Student: The target is an LprI N-terminal domain-containing lysozyme inhibitor protein from Sphingomonadales, with this sequence: MFILSLALLAASSTAPDPYICLGTTARAIAELREAGREPEARLLAAQSIWLDQVRPAVPGTADASLIEDARISRIDQPRRAFRRDLKRCLAQTPKPAK

The starting antibody Fv, numbered sequentially along each chain, is: VH: QVQLVQSGSELKKPGASVKVSCKASGYTFTDYYMHWVRQAPGQGLEWMGWIDAETGEITYADDFKGRFVFSLDTSVSTAYLQISSLKAEDTAVYYCARLYTSSDPKAYWGQGTLVTVSS VL: DIVMTQSPLSLPVTPGEPASISCKSSQSLLYEDNGKNSLAWYLQKPGQSPQLLIYWGSFRASGVPDRFSGSGSGTDFTLKISRVEAEDVGVYYCKQSKKGIAFGQGTKLEIK

The two are predicted to dock like this:
């Protein structure tokens, strides 16, 4: 983990961190599934797109492991902050590559 | 510490109605679903459905669509289960529960409310 | 609907010995995207409300001793207790949350 690199990215970008958004969407999906709810297609698609953004930075790591690691990084977020991050991550999901 | 405290036991006749309360404390009530679970005497657990304390959205399990109504009073952090047209087969313990979430891997259950329906 | 079937329904155990409980679902509980199963295990001790033991098939809930472990995937799941203690008596339920929520019929663990 490059702490200095993360600080530099945060200072130079208005786009949300793909790892935070992967974790935030993964947490939302997990909470819905535990309630017996099927997540909406938009939410599942957002997780997939944020995963695509993260995967190149961690070659050789299975997708399920990336999703779980990212989710764990977000489970201690207070619910107000989590909801704010989720709204931002859904609104700013990159358009998928063709 | 999270607590769910339910109203006391009820003895009712067939055809009457009952309203069970579940008062939550120790957390932000509107942040979580409230689930209702039935357990007939000597029997297993039956999930009845949930109500989203933030939005008021409700899902009922198929067997509980009809005479069973969930509601909320967020001003007092309380969920309610109302059962109308009571039948003898409604005799059971009714639990409210805040089931596990990814942010809190622990489930919290009320103490249960015995509703007895007897002629 | 997803039907959950537990076996055995009654499980007498000698203290200190292992115990194993099976839970089978009529449909797969596996989510391919994250490799997680929507399967939890609960214990209801005598006279108490249920308490969560295992979530997502194999993750221990907060405060649950490591003698409890969950395994399996898809339709076949197992709860194991490596060394049964007197405090472990009660009824064990599996629960699916992939399509609505449904509990298994319960397995009563008793000390013989």
């Amino acid at each position: 983990m490059f702490i200095l690199s993360l600080a530099l990215l945060a200072a130079s970008s208005t786009a949300p961190d793909p790892y935070i958004c992967l974790g935030t969407t993964a947490r939302a999906i997990a909470e819905l599934r535990e309630a017996g709810r099927e997540p909406e297609a938009r939410l599942l698609a957002a997780q997939s797109i944020w995963l695509d953004q993260v995967r190149p930075a961690v070659p050789g790591t299975a997708d399920a492991s990336l999703i779980e690691d990212a989710r764990i990084s977000r489970i201690d977020q207070p619910r107000r902050a989590f909801r704010r991050d989720l709204k931002r991550c859904l609104a700013q999901t990159p358009k998928p590559a063709k | 510490q999270v607590q769910l405290v339910q109203s006391g036991s009820e003895l009712k006749k067939p055809g009457a109605s009952v309203k069970v309360s579940c008062k939550a404390s120790g957390y932000t009530f509107t942040d979580y679903y409230m689930h209702w679970v039935r357990q007939a005497p000597g029997q297993g657990l039956e999930w009845m459905g949930w109500i989203d304390a933030e939005t008021g959205e409700i899902t009922y399990a198929d067997d509980f669509k009809g005479r069973f109504v969930f509601s909320l009073d967020t001003s007092v952090s309380t969920a309610y289960l109302q059962i109308s047209s009571l039948k003898a087969e409604d005799t059971a313990v009714y639990y409210c529960a805040r089931l596990y979430t990814s942010s809190d891997p622990k489930a919290y259950w009320g103490q249960g409310t015995l509703v007895t329906v007897s002629s | 609907d997803i039907v959950m079937t537990q076996s055995p329904l009654s499980l007498p155990v000698t203290p200190g010995e292992p115990a194993s409980i099976s839970c089978k679902s009529s449909q797969s509980l596996l989510y391919e995207d994250n490799g997680k199963n929507s399967l939890a295990w609960y214990l209801q001790k005598p006279g108490q409300s249920p308490q969560l033991l295992i979530y997502w098939g194999s993750f221990r809930a907060s405060g649950v001793p490591d003698r409890f472990s969950g395994s399996g995937s898809g339709t076949d799941f197992t709860l194991k207790i490596s060394r049964v203690e007197a405090e472990d008596v009660g009824v064990y339920y599996c629960k699916q949350s992939k399509k609505g929520i449904a509990f298994g019929q319960g397995t009563k663990l008793e000390i013989k």

How does it sit?

Tutor: Heavy-chain Y33 and W50 grip target A35 and R37, where a helix gives way to a loop. Heavy-chain D31 and E54 pair with target R83, and E57 with target R37. Light-chain Y31 and D33 meet target R33, while light-chain K36 pairs with target E68. All structures and binding outcomes here are computed, not measured.

Student: Does light-chain D33→I + G100→N undermine that fit?

Tutor: Yes, predicted binding falls. In CDR-L1, isoleucine cannot keep aspartate's salt bridge to target R33 or hydrogen bond to Q47. It settles against target Y19, V54 and L66 in a different pose, while light-chain position 100 loses its backbone bond to target G36.

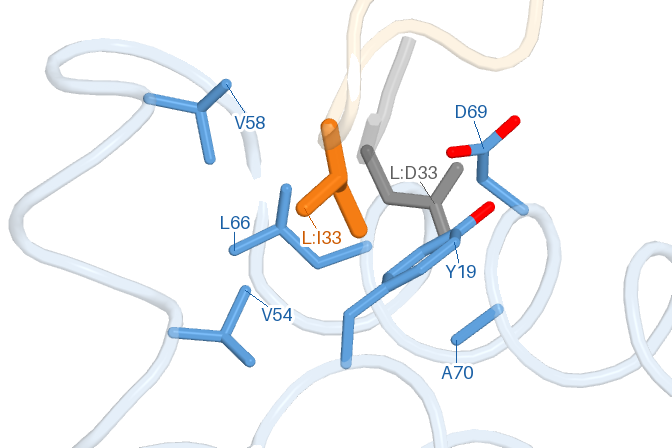
Light-chain D33→I near target Y19, V54 and L66, with the old binder overlaid on the new pose (old side chain gray, new orange, target blue). Throughout, dashed lines are the polar contacts of just the one model drawn; the text counts only contacts that most of the models share.

Student: After heavy-chain E54→D + light-chain S97→T, how well does it bind?

Tutor: Probably better, making this the baseline. In CDR-L3, threonine keeps the bond to target R33's backbone and adds packing against E34, perhaps through its extra methyl. Heavy-chain S102 gains a hydrogen bond to target E34. However, the shorter heavy-chain D54 hardly reaches target R83, and the bond to target G36 lapses.

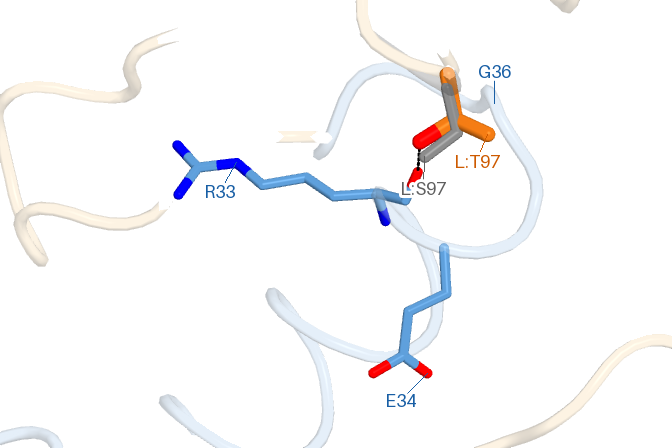
Light-chain S97→T beside target R33, E34 and G36.

Student: Which way does heavy-chain Y33→E + light-chain I101→F push binding?

Tutor: Sharply downward, in the prediction. Glutamate forms a salt bridge with target R37 and phenylalanine covers target A35 and G36, but the CDR-H1 tyrosine's packing and heavy-chain W50's bond to target A35 disappear. Charge pairing may be a poor substitute for that ring.

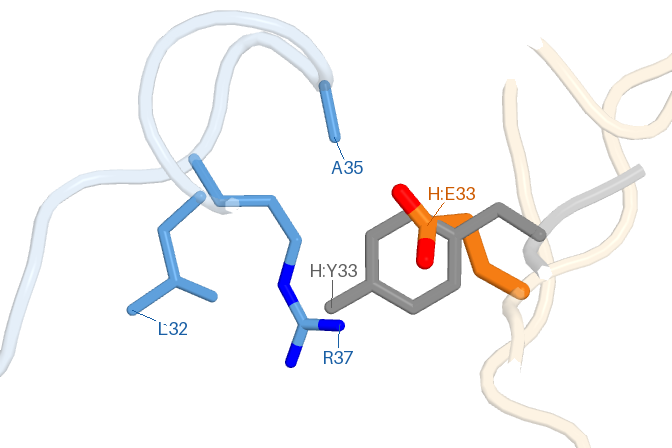
Heavy-chain Y33→E beside target A35 and R37.

Student: Would heavy-chain T101→V + light-chain G35→E give a firmer hold?

Tutor: Yes, a firmer one is predicted, and both mutations enter the baseline. Glutamate rests against target A64, which glycine only grazed. Valine, like threonine, merely brushes target E34 from CDR-H3. The added packing may help, though neither mutation is tested alone.

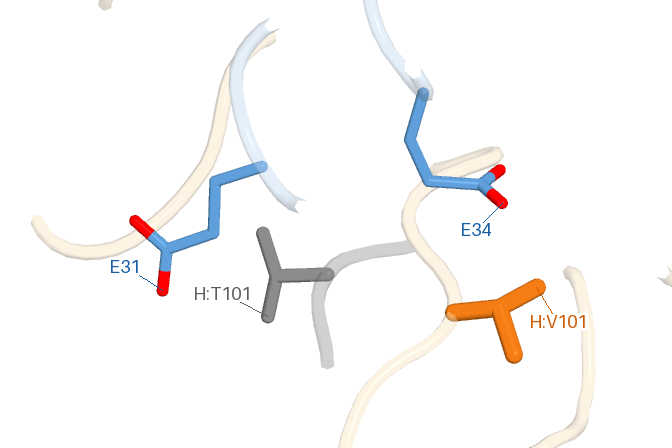
Heavy-chain T101→V near target E31 and E34.

Student: Does heavy-chain S102→T + light-chain K36→Q undermine the baseline?

Tutor: Yes, predicted binding drops steeply. Threonine, like serine, scarcely touches target I75. Neutral glutamine trades the salt bridge to target E68 for packing and a backbone bond at A64. The lost charge pair may outweigh this and other new light-chain packing.

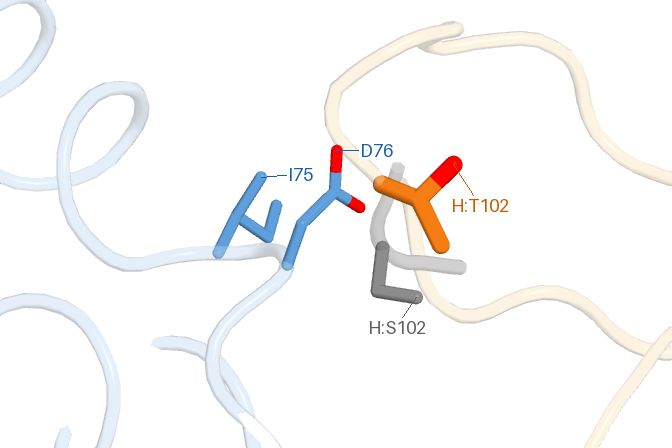
Heavy-chain S102→T near target I75 and D76.

Student: How well does it bind after heavy-chain Y100→W + light-chain Y31→L?

Tutor: Probably far less well. The heavy-chain tyrosine contacts target E31 and E34 in the baseline, and the light-chain one lies against target R33. The variant has no reliable pose, so the cause is unclear.

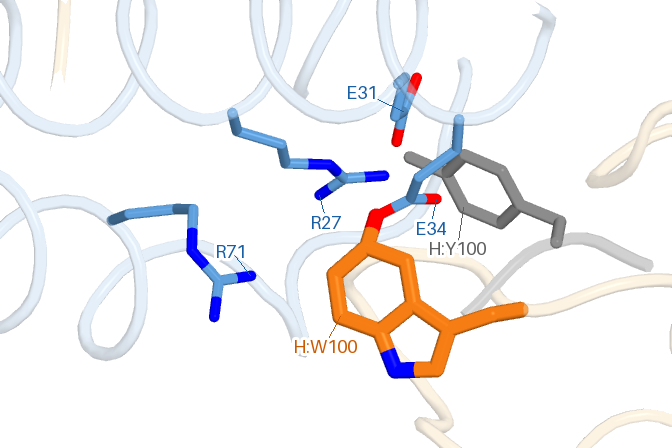
Heavy-chain Y100→W with target E31, E34 and R71.

Student: Where does heavy-chain S102→T + S103→R + light-chain G100→M send binding?

Tutor: Far downward, by prediction. The pose shifts, and heavy-chain position 103 moves from target I75 to Y19. Threonine and methionine find no stable contacts, and the baseline's restored bond to target G36 goes. The larger side chains may not fit together.

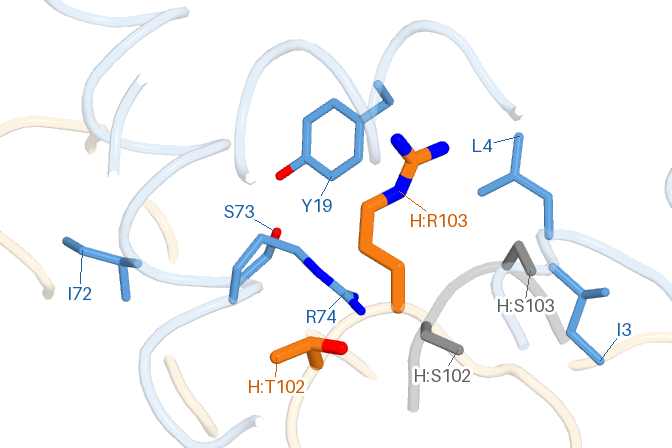
Heavy-chain S102→T + S103→R near target Y19, I72 and R74, with the old binder overlaid on the new pose.

Student: Would it hold more firmly with heavy-chain Y33→V + light-chain T97→S?

Tutor: No, a much looser hold is expected. Serine keeps the bond to target R33's backbone, but valine loses tyrosine's packing on target A35 and hydrogen bond to R37. That again suggests a long, polar aromatic suits this spot.

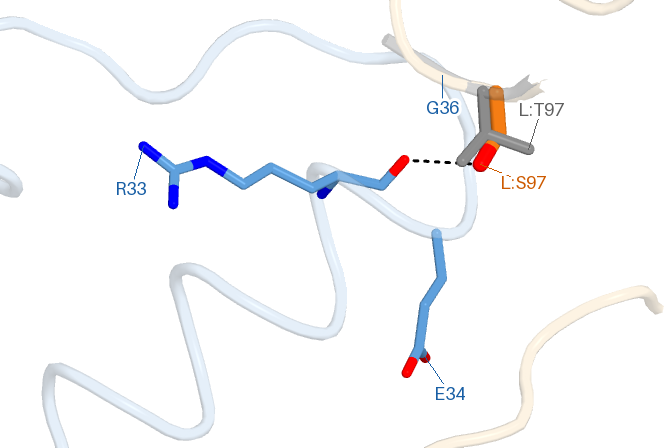
Light-chain T97→S beside target R33, E34 and G36.

Student: Does light-chain G100→I + I101→V undermine the baseline?

Tutor: Yes, severely, in the prediction. The backbone bond to target G36 survives, but the shorter valine loses close contact with target A35. Lost packing or a less flexible CDR-L3 could be responsible.

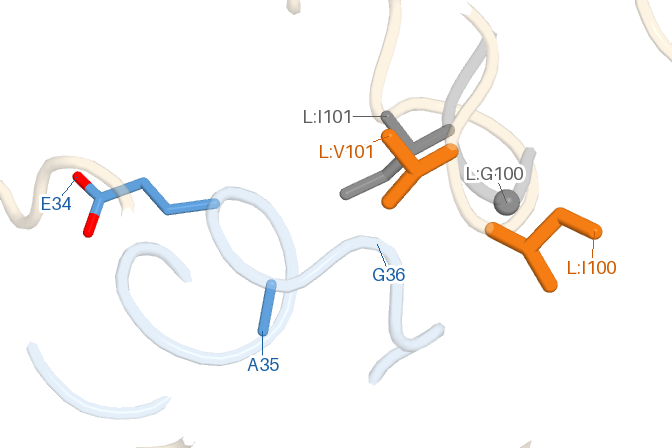
Light-chain G100→I + I101→V beside target A35 and G36.

Student: After light-chain Y31→Q + K36→N, how well does it bind?

Tutor: Probably much less well. Glutamine keeps contact with target R33 and adds a hydrogen bond, but short, neutral asparagine gives up the salt bridge to target E68. Light-chain E35 also leaves target A64. A new pairing of heavy-chain D52 with target R79 apparently cannot compensate.

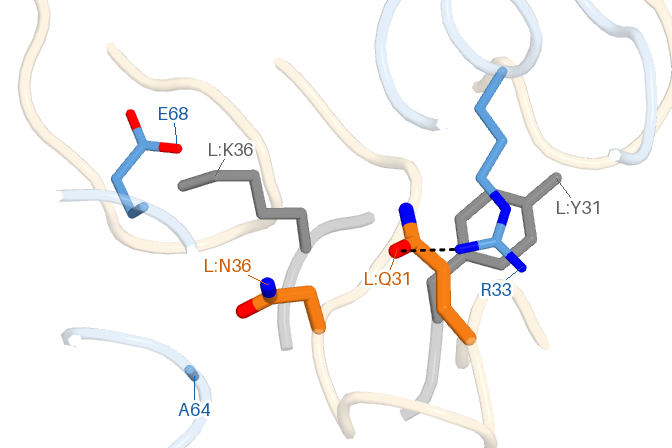
Light-chain Y31→Q + K36→N near target R33, A64 and E68.

Student: Which way does heavy-chain L99→Y + light-chain Y31→F + G100→A push binding?

Tutor: Steeply downward, as modelled. Phenylalanine still lies against target R33, and tyrosine, like leucine, only skims target E34. Alanine loses the bond to target G36, and heavy-chain S103 slips off target I75, but the blame cannot be divided.

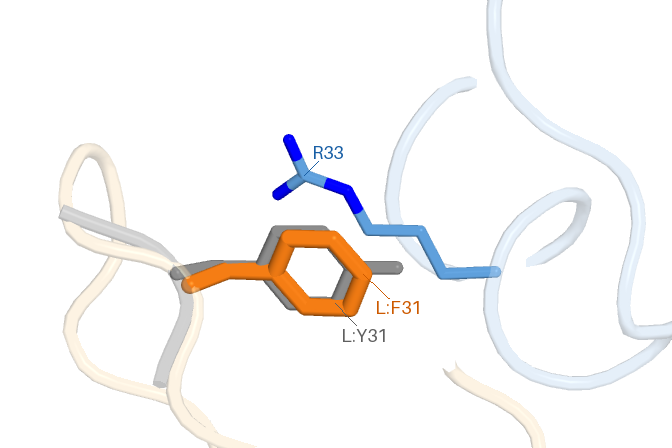
Light-chain Y31→F beside target R33.

Student: Would heavy-chain Y100→F + light-chain D33→E tighten the hold?

Tutor: No, the predicted hold is far weaker, with no dependable pose. Phenylalanine lacks the hydroxyl for bonding to target E31. Glutamate keeps the charge, but its length might disturb the contacts with target R33 and Q47.

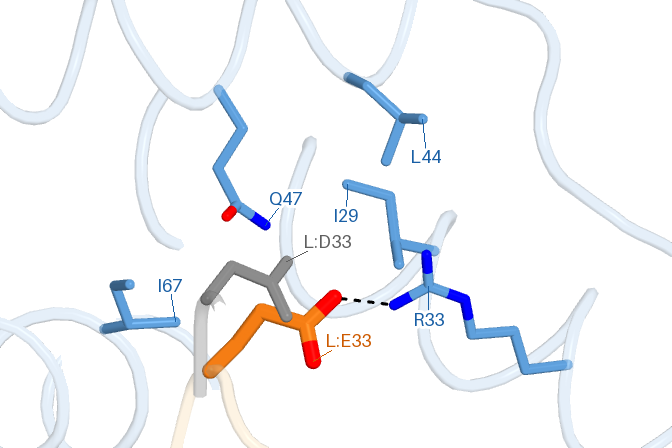
Light-chain D33→E with target R33, L44 and Q47.

Student: Does heavy-chain S102→T + light-chain D33→F undermine the baseline?

Tutor: Yes, predicted binding falls sharply and placement is uncertain. The serine only grazes target I75 in the baseline, whereas the aspartate makes polar links to target R33 and Q47 that phenylalanine cannot reproduce.

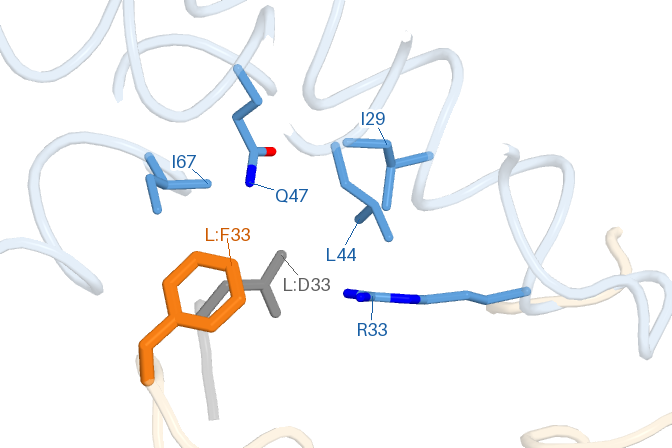
Light-chain D33→F with target R33 and Q47, the variant overlaid on the earlier pose.

Student: How well does it bind after heavy-chain L99→Y + light-chain G100→L?

Tutor: Probably far less well. Tyrosine keeps leucine's faint contact with target E34, and the backbone bond to target G36 remains. The contacts do not explain this loss.

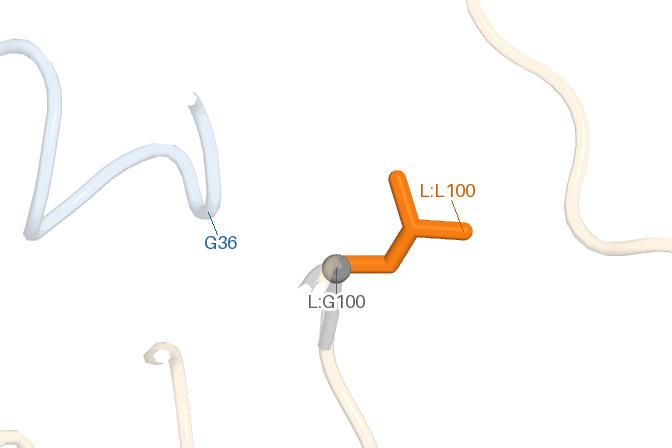
Light-chain G100→L beside target G36.

Student: Where does heavy-chain S102→T + S103→R + light-chain K36→Q send binding?

Tutor: A long way down, by prediction. Arginine keeps the packing on target I75 and adds a salt bridge to D76, while threonine just brushes both. Glutamine again forfeits the salt bridge to target E68, a plausible cost, and light-chain E35 leaves target A64.

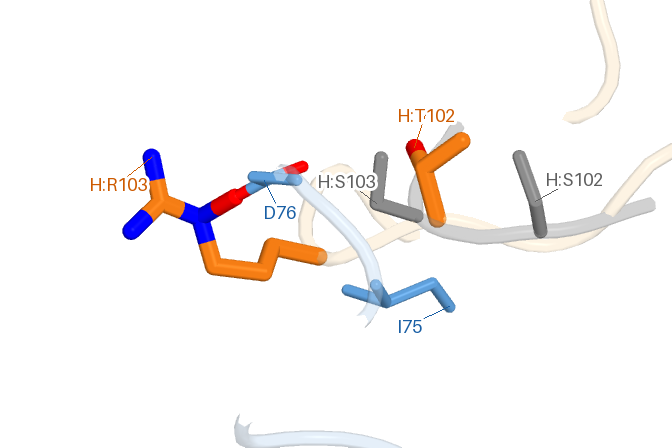
Heavy-chain S102→T + S103→R beside target I75 and D76.

Student: Would heavy-chain E57→W + light-chain D33→Q + G100→S hold more firmly?

Tutor: No, much less firmly in the prediction, which finds no convincing pose. The acids that pair with target R37 and R33 both become neutral, probably a costly exchange, and the glycine that bonds to target G36 is replaced too.

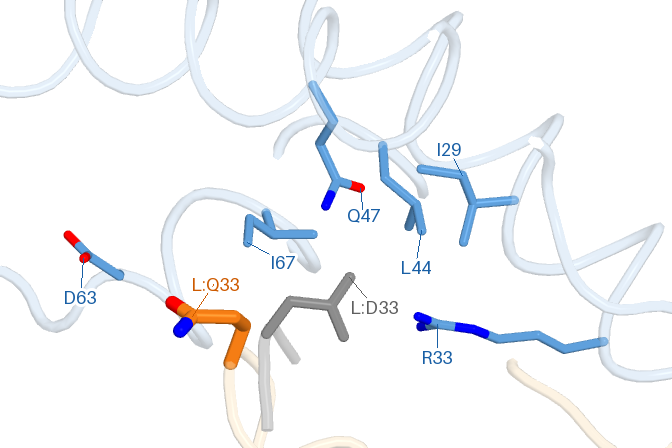
Light-chain D33→Q with target R33 and Q47, the variant overlaid on the earlier pose.

Student: Does heavy-chain Y100→A + S103→R + light-chain A61→G undermine the baseline?

Tutor: No, it builds on it in the prediction, and all three mutations carry forward. Alanine gives up tyrosine's bond to target E31 and most contact with E34. Arginine still packs against target I75, despite the like charge of target R27 nearby. Light-chain position 61 makes no lasting contact before or after. The gain has no obvious explanation, though removing the ring may let CDR-H3 settle better.

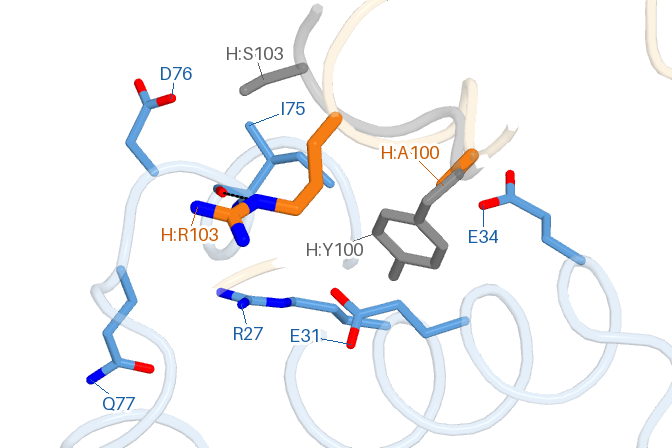
Heavy-chain Y100→A + S103→R near target R27, E31, E34 and I75.

Student: After heavy-chain D52→Y + S102→F + light-chain D33→F, how well does it bind?

Tutor: Probably far less well, and no trustworthy pose emerges. Aromatics replace the acids paired with target R79 and R33, along with the serine that now bonds to target E34 and R71. These sites seem to prefer small polar residues.

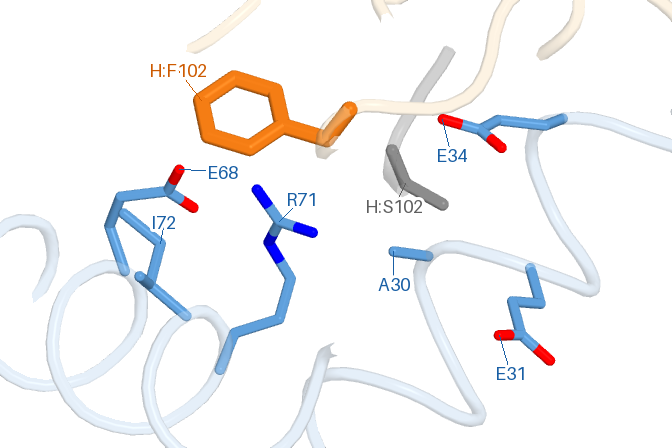
Heavy-chain S102→F with target E34 and R71, the variant overlaid on the earlier pose.

Student: Which design comes out best?

Tutor: The one carrying heavy-chain E54→D + Y100→A + T101→V + S103→R and light-chain G35→E + A61→G + S97→T. It is predicted to bind far better than the start, with a confidently modelled interface: VH: QVQLVQSGSELKKPGASVKVSCKASGYTFTDYYMHWVRQAPGQGLEWMGWIDADTGEITYADDFKGRFVFSLDTSVSTAYLQISSLKAEDTAVYYCARLAVSRDPKAYWGQGTLVTVSS VL: DIVMTQSPLSLPVTPGEPASISCKSSQSLLYEDNEKNSLAWYLQKPGQSPQLLIYWGSFRGSGVPDRFSGSGSGTDFTLKISRVEAEDVGVYYCKQTKKGIAFGQGTKLEIK

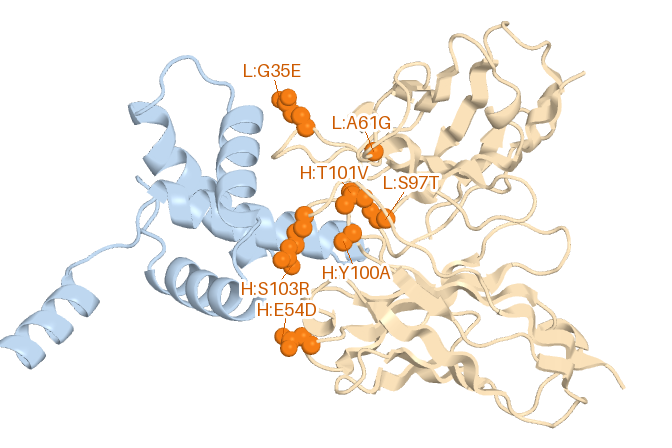
The final complex, with the target pale blue, the binder pale orange and changed side chains as orange spheres.

Student: What does this target want from a binder?

Tutor: The predictions favor acids facing its arginines: light-chain D33 at target R33, and heavy-chain E57, D52 and D54 at target R37, R79 and R83 respectively. Target E68 suits the positive light-chain K36.

Around target A35 to R37, they favor aromatic heavy-chain Y33 and W50, hydrophobic light-chain I101 and tiny light-chain G100. Light-chain Y31 and T97 support target R33, and light-chain E35 covers target A64. In the heavy chain's CDR-H3, the best combination has a small A100, V101 and S102 bonding to target E34, and R103 against target I75.

They discourage replacing light-chain D33 or K36, losing the heavy-chain Y33 ring, or enlarging light-chain G100 or heavy-chain L99 and S102. Since every step combines mutations, each of these preferences remains an inference.